The surface this nanobody covered was a largely helical face of an HPt domain-containing protein from Mesorhizobium. A greasy patch of leucine, isoleucine and phenylalanine side chains lay at its centre, with charged and polar residues around the rim. All structures and binding outcomes described here came from computation, and none was measured.

Target sequence: MDVAQDALDKLLDLIGGDQDSLAELIESFLEESTLLVEQMRRAAESGDRSGLGRAAHTLKSSARDFGANQLSALCAAMEQSCRASMPGGAATEVELIADACDRVSGDLSSRLADLKRGGQPNEHRIGDTTT

Starting nanobody: QVQLQESGGGLVQAGGSLRLSCAGSGRSISFLVMAWFRQAPGKEREFVSSIFSSGSFIVYRDSVKGRFTIARDNAANAVYLQMNSLKPEDTAVYYCAALGMHDFTTYWGQGTQVTVSS

Predicted starting complex, target first:
Amino acid sequence: MDVAQDALDKLLDLIGGDQDSLAELIESFLEESTLLVEQMRRAAESGDRSGLGRAAHTLKSSARDFGANQLSALCAAMEQSCRASMPGGAATEVELIADACDRVSGDLSSRLADLKRGGQPNEHRIGDTTT
Amino acid sequence: QVQLQESGGGLVQAGGSLRLSCAGSGRSISFLVMAWFRQAPGKEREFVSSIFSSGSFIVYRDSVKGRFTIARDNAANAVYLQMNSLKPEDTAVYYCAALGMHDFTTYWGQGTQVTVSS
Repeated sequence: MDVAQDALDKLLDLIGGDQDSLAELIESFLEESTLLVEQMRRAAESGDRSGLGRAAHTLKSSARDFGANQLSALCAAMEQSCRASMPGGAATEVELIADACDRVSGDLSSRLADLKRGGQPNEHRIGDTTT
Repeated sequence: QVQLQESGGGLVQAGGSLRLSCAGSGRSISFLVMAWFRQAPGKEREFVSSIFSSGSFIVYRDSVKGRFTIARDNAANAVYLQMNSLKPEDTAVYYCAALGMHDFTTYWGQGTQVTVSS
């Protein structure tokens, strides 16, 4: 897993145990990360090193807040490459980040689905009565 | 590694305002999720507000929404809680807390007393 569930539990504790707020936080990250990966792709295609570095910097910080440490490390490496000579294949490196982001998003979406469903049907049984 | 010190508590009349500060030392708090908690006598510690390291996501306990504002100033290595329209039920010791999501370490301050008289 790219996001540890005990990390999300600690984050939940720090926001007061409010599961709806955790769901909103996850939804915000999923939206932001999608936009940032697309920004990185466009920047790599156009040769915009400073735009690529800024998008990587932002995703590094957001990923760290969710305990997505591998994604954050990949973004840190991209940010550093944008300061110095790029290693060959900026587009290839962006796709490594995108793949890691997809795994993080899967882990977070799994938690989000659990938060939204509550996990158990709690409706009364249909038609079972001794009456 | 990081030490947190709250200040700005005191005695205030209902309807008044206070601004709490949480100063970090030992290392930067710029990479930490920061929060305020409070504990009234005889009650369990309860969440008040939190702010992410980027400053872009903020959570408030429902009972303080619209009255309290959390802010961070990473250059000052500090987090603030502006408390307006104070009520007697806001009386508590207020604690600053930080969570490093990189290493999952939680840090707590020593607390500052807020007393709201009717």

Residues are numbered sequentially along each chain, without an antibody numbering scheme. In the starting model, the nanobody's three binding loops (CDRs) and its framework residues Phe37 and Phe47 gathered around the target's Leu11, Leu14, Ile15, Leu25 and Phe66. Each variant was made from the running best and compared with it.

Phe31Leu, in CDR1, was predicted to render the binder about as potent as before. Leucine lay against the target's Arg64 as phenylalanine had, although the binder's Met101 lost touch with target Phe66. This rim position apparently did not need a ring, and the starting design remained the running best.

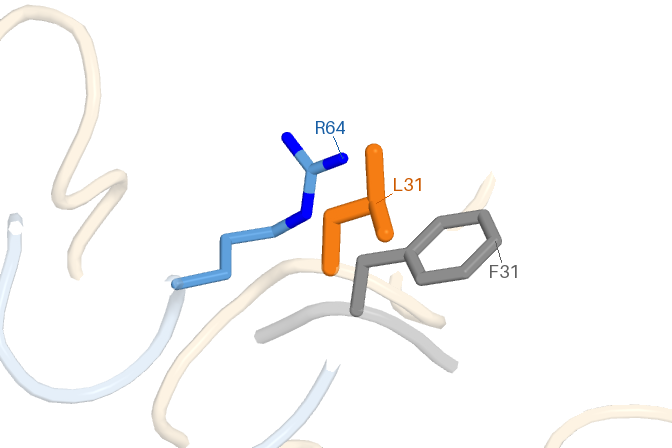
Phe31Leu beside target Arg64, with the old side chain gray, the new one orange and target residues blue, as in all the close-ups. Dashes in these pictures mark polar contacts in a single prediction; the text counts only contacts that most of the models share.

Our calculations indicated that Ser50Thr, in CDR2, favored complex formation. Serine had only grazed the target's Leu14 and Ile15, whereas threonine hydrogen-bonded to the Leu14 backbone and packed against Ile15. Its extra methyl group probably filled a small gap while the hydroxyl found a partner. This variant became the running best.

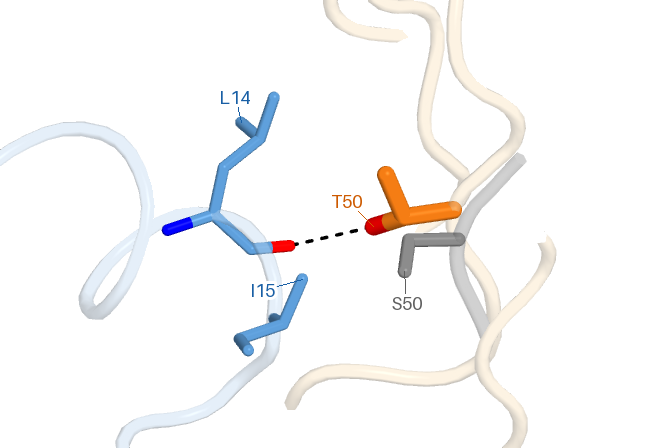
Ser50Thr with target Leu14 and Ile15.

Thr50Asn was an essentially affinity-neutral change in the model. Asparagine gave up the backbone hydrogen bond but stayed against target Ile15, and the binder's Phe104 picked up target Asp6. That suggested a snug fit against Ile15 mattered more than this particular hydrogen bond. Threonine was retained.

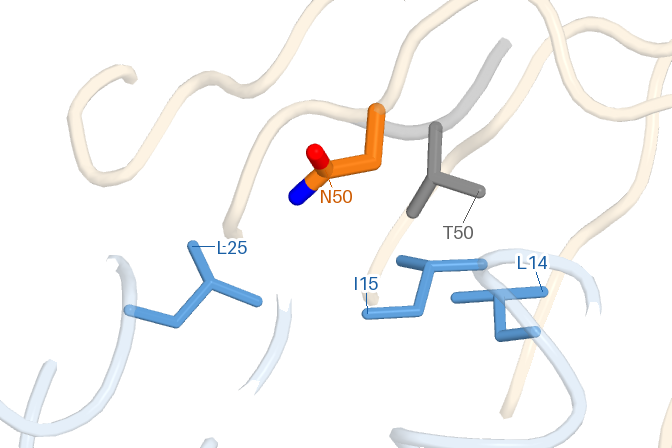
Thr50Asn with target Leu14, Ile15 and Leu25.

The Val33Leu/Thr50Ser/Phe57Asn form was predicted to grip the target less tightly. In CDR1, Leu33 kept target Leu14 but lost Asp65, while Ser50 surrendered the threonine's contacts. In CDR2, Phe57 had covered the target's Leu25, Ser28, Phe29 and Phe66, a surface the small, polar asparagine scarcely reached. The binder's Leu99 also left target Lys10. Thinner packing was the likely cost, though no single change could be blamed.

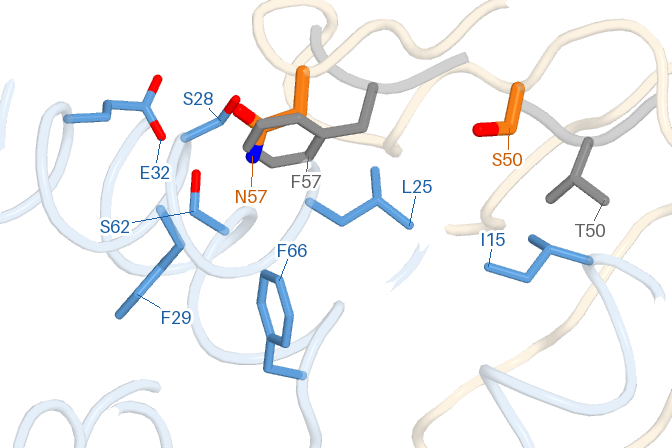
Phe57Asn and Thr50Ser with target residues including Ile15, Leu25, Phe29 and Phe66.

Phe52Ile, in CDR2, left the binder's predicted potency about the same. The ring had touched the target's Leu11, Leu25, Asp65 and Phe66, and isoleucine kept only Leu25. Nearby, the binder's Phe57 traded target Ser28 for Glu24, and Val59 lost target Leu25. A smaller hydrophobic residue was evidently tolerated despite the lost contacts, but it was not carried forward.

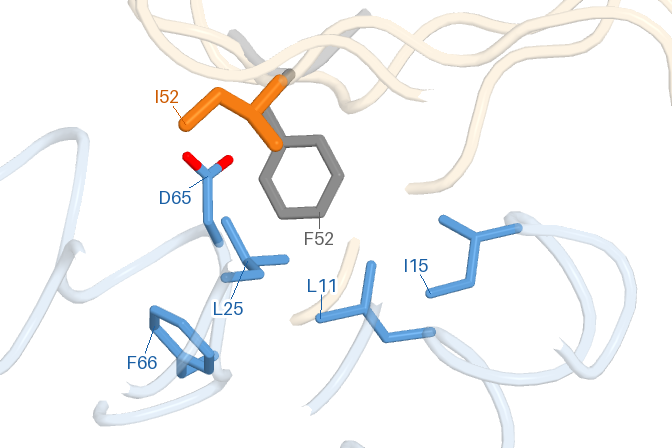
Phe52Ile with target Leu11, Ile15, Leu25, Asp65 and Phe66.

By our calculations, Phe31Leu/Ser53Arg/Val59Leu strongly disfavored complex formation, and no reliable binding mode emerged. In CDR2, Ser53 had hydrogen-bonded to target Asp65 through both backbone and side chain, and Val59 had rested on the target's Ile15, Ser21 and Leu25. Since Phe31Leu alone had been harmless, suspicion fell on the bulkier residues at 53 and 59.

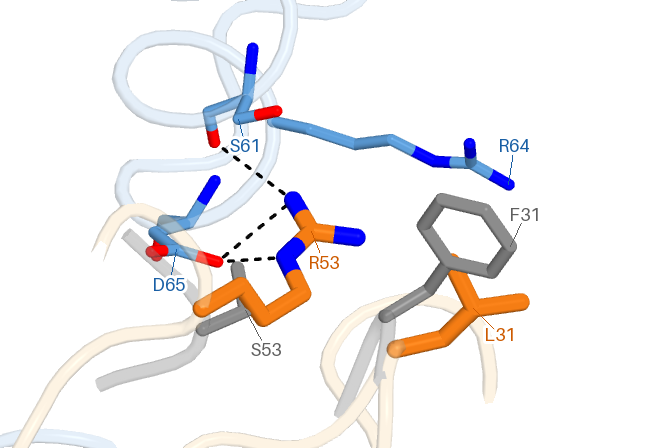
Ser53Arg and Phe31Leu with target Ser61, Arg64 and Asp65.

Thr50Trp was a severely affinity-reducing change in the model, which could no longer place the binder with confidence. The space beside the target's Leu14 and Ile15 had accepted threonine and asparagine, but presumably had no room for an indole ring.

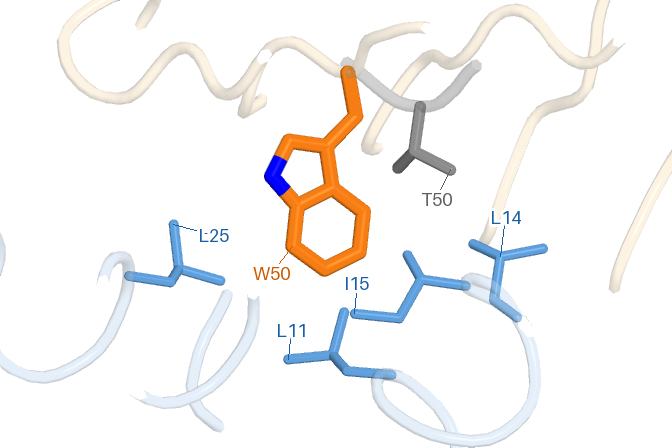
Thr50Trp with target Leu11, Leu14, Ile15 and Leu25.

The Phe52Tyr form was expected to grip the target far less tightly. Tyrosine touched the same target residues, Leu11, Leu25, Asp65 and Phe66, and the binder's Met101 even gained target Arg64, so the contacts did not explain the drop. One possibility was that the added hydroxyl lost its water in a greasy pocket without finding a partner.

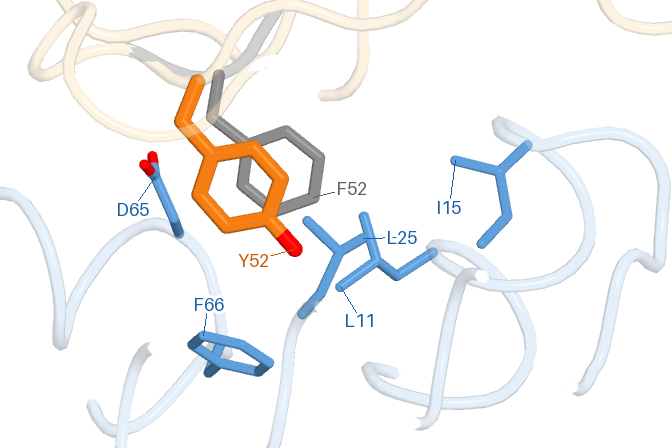
Phe52Tyr with target Leu11, Ile15, Leu25, Asp65 and Phe66.

Phe31Asp/Phe57Tyr/Leu99Gln rendered the binder more potent in the prediction. Asp31 stayed against target Arg64, now offering an opposite charge. Tyr57 kept only target Leu25 from the earlier ring's partners, and Gln99, in CDR3, held target Leu14 but lost Lys10. With packing reduced, the contacts gave no clear reason for the gain, although charge complementarity may have helped. All three changes entered the running best.

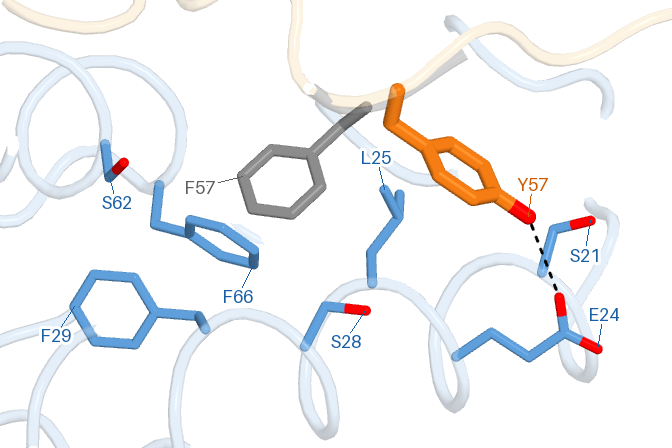
Phe57Tyr with target residues including Leu25, Ser28, Phe29 and Phe66.

The calculations indicated that Val33Ile/Phe52Glu/His102Leu heavily disfavored complex formation, leaving no trustworthy pose. Val33 had packed on the target's Leu14 and Asp65, and His102, in CDR3, had hydrogen-bonded to target Asn69, which a leucine side chain cannot do. Glutamate at 52 would have put a negative charge among the target's leucines and near its Asp65. That seemed the likeliest problem, but it was not tested alone.

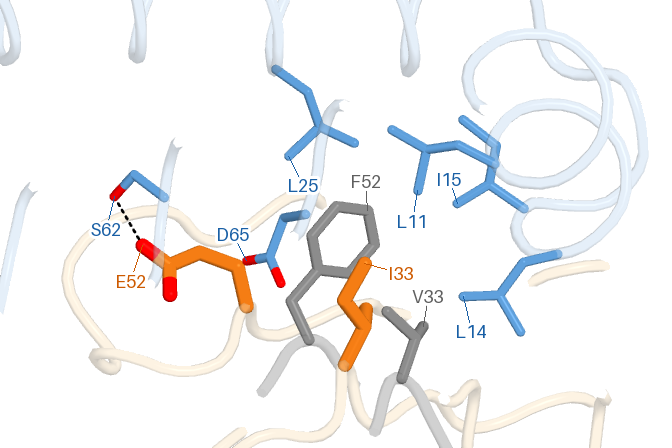
Phe52Glu and Val33Ile with target residues including Leu11, Leu14, Leu25 and Asp65.

Gln99Leu/Met101Ser/Phe104Tyr, all in CDR3, was an affinity-enhancing combination in the model. The restored Leu99 regained target Lys10 alongside Leu14. Met101 had lain on the target's Ala7, Leu11 and Asp65, whereas Ser101 sat against Arg64, and the binder's Val33 now reached target Leu11. Tyr104 kept target Ala7, let go of Asp6 and Lys10, and hydrogen-bonded to Asn69. Polar groups plausibly suited this rim, though the credit could not be divided. This became the running best.

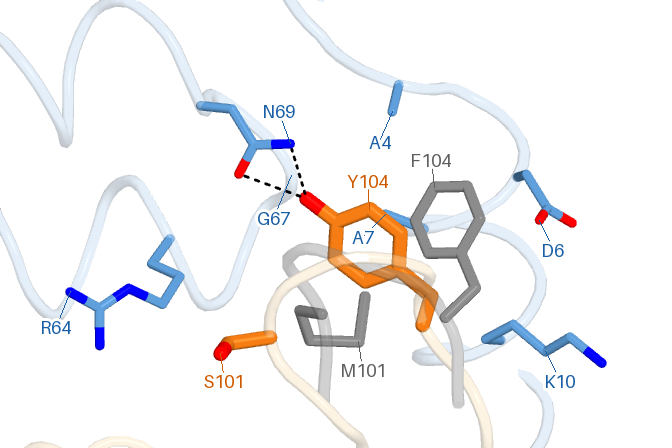
Phe104Tyr and Met101Ser with target residues including Ala7, Lys10, Arg64 and Asn69.

The Leu32Ala/Phe52Ile/Ser54Phe form was computed to hold the target less tightly. Position 32, in CDR1, made no lasting contact either way. Ile52 kept the target's Leu25 and Asp65 but lost Leu11 and Phe66, and the binder's Val59 lost target Ile15. Ser54, in CDR2, had merely brushed target Asp65, while Phe54 lay on Glu32 and Ser62, polar company for a phenyl ring. Phe52Ile had been neutral in an earlier background, so the cost may have come from the other changes or their combination.

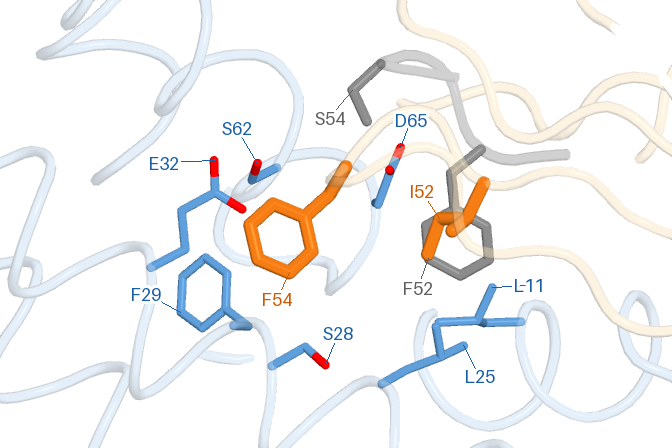
Phe52Ile and Ser54Phe with target residues including Leu11, Leu25, Glu32 and Ser62.

Thr50Ser/Phe52Trp/Thr106Ser was predicted to render the binder much less potent, and yielded no convincing complex. Thr106, in CDR3, had only skimmed target Leu14, so little was directly at stake there. More plausibly, tryptophan overfilled the site between the target's Leu11, Leu25 and Phe66, while Ser50 undid an earlier gain.

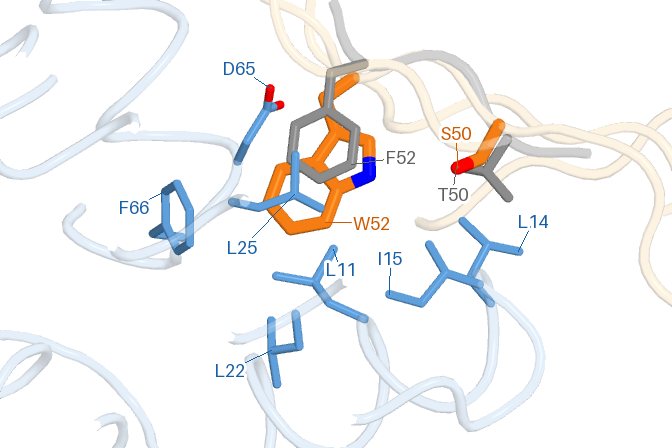
Phe52Trp and Thr50Ser with target residues including Leu11, Leu14, Leu25 and Phe66.

Our calculations showed Thr50Lys/Tyr57Phe/Tyr104Arg sharply disfavoring complex formation, again without a dependable pose. In the running best, Tyr57 packed on the target's Leu25, Ser28 and Phe66 and hydrogen-bonded to Glu32, while Tyr104 bonded to target Asn69. Both hydroxyls were removed here, and lysine brought length and charge to the confined spot by target Ile15. Any of these could have contributed.

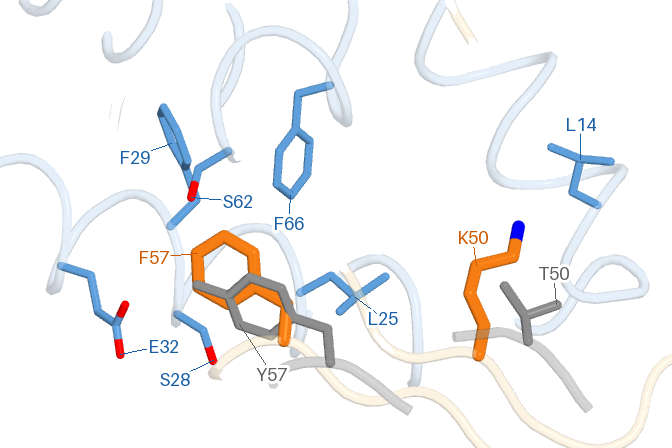
Tyr57Phe and Thr50Lys with target residues including Leu14, Leu25, Glu32 and Phe66.

Val33Ile/Ser54Lys/Thr106Ser was modelled as an affinity-reducing set of changes. Lys54 formed a salt bridge with target Glu32 and a backbone hydrogen bond to Asp65, and the binder's Tyr57 gained a bond to the backbone of target Phe29. However, Ile33 lost target Leu11, and Ser106 drifted off Leu14. The new polar contacts, probably exposed to water, may not have repaid the lost central packing.

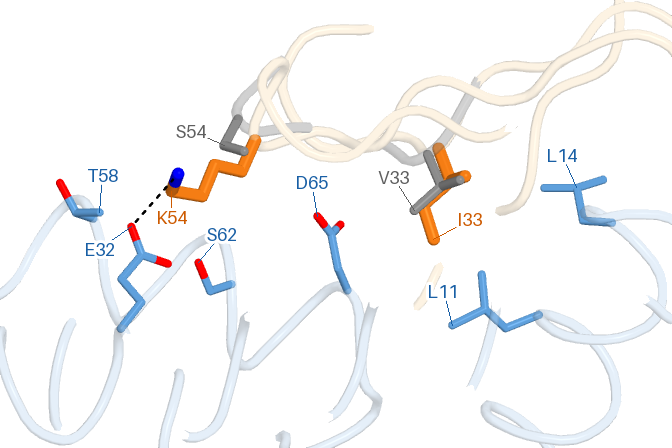
Val33Ile and Ser54Lys with target residues including Leu11, Leu14, Glu32 and Asp65.

The Ser53Arg/Ser54Gly/Tyr57Asn form was predicted to grip the target far less tightly. Arg53 replaced the serine's hydrogen bonds to target Asp65 with a salt bridge, and bonded to the backbone of target Ser61, which Gly54 only grazed. Asn57 lost the tyrosine's packing and its bond to target Glu32, while the binder's Val33 and Val59 lost target Leu11 and Ile15, respectively. The salt bridge apparently could not offset a loosened hydrophobic core.

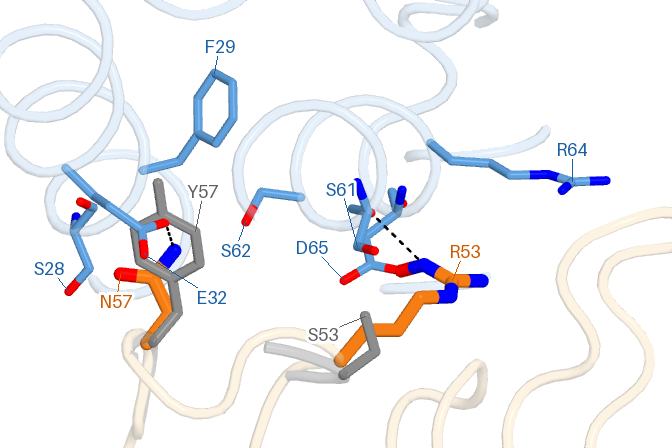
Tyr57Asn and Ser53Arg with target residues including Ser28, Glu32, Ser61 and Asp65, the old binder laid onto the new pose.

The best design overall was the one completed by Gln99Leu/Met101Ser/Phe104Tyr. It differed from the start by Phe31Asp/Ser50Thr/Phe57Tyr/Met101Ser/Phe104Tyr, and its model included a salt bridge from Asp31 to target Arg64. It was predicted to bind far better than the starting nanobody, with moderate confidence in the interface.

Final nanobody: QVQLQESGGGLVQAGGSLRLSCAGSGRSISDLVMAWFRQAPGKEREFVSTIFSSGSYIVYRDSVKGRFTIARDNAANAVYLQMNSLKPEDTAVYYCAALGSHDYTTYWGQGTQVTVSS

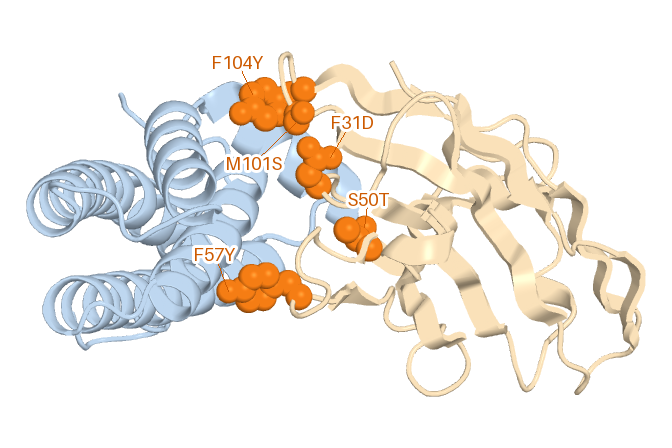
The whole final complex, with the target pale blue, the binder pale orange and the side chains that differ from the start as orange spheres.

For this target, the predictions favored a close hydrophobic fit at the centre. The binder's Val33, Ala35, Phe37, Phe47 and Leu99 surrounded target Leu14, while Phe52, Tyr57 and Val59 covered target Leu25. Position 50 did best with a compact residue reaching target Ile15, threonine or about equally asparagine. Position 52 suited phenylalanine and tolerated isoleucine, and every improved design kept an aromatic ring at 57.

At the rim, the favored design paired Asp31 and Ser101 with target Arg64, Ser53 with target Asp65, Tyr57 with target Glu32 and Tyr104 with target Asn69, though none of these pairings was tested in isolation. The clearest things to avoid were tryptophan at 50 and tyrosine at 52. Combinations carrying lysine at 50, glutamate or tryptophan at 52, arginine at 53, asparagine at 57, or larger residues at 33 or 54 also fared poorly. New salt bridges did not rescue predicted binding when the central packing slipped.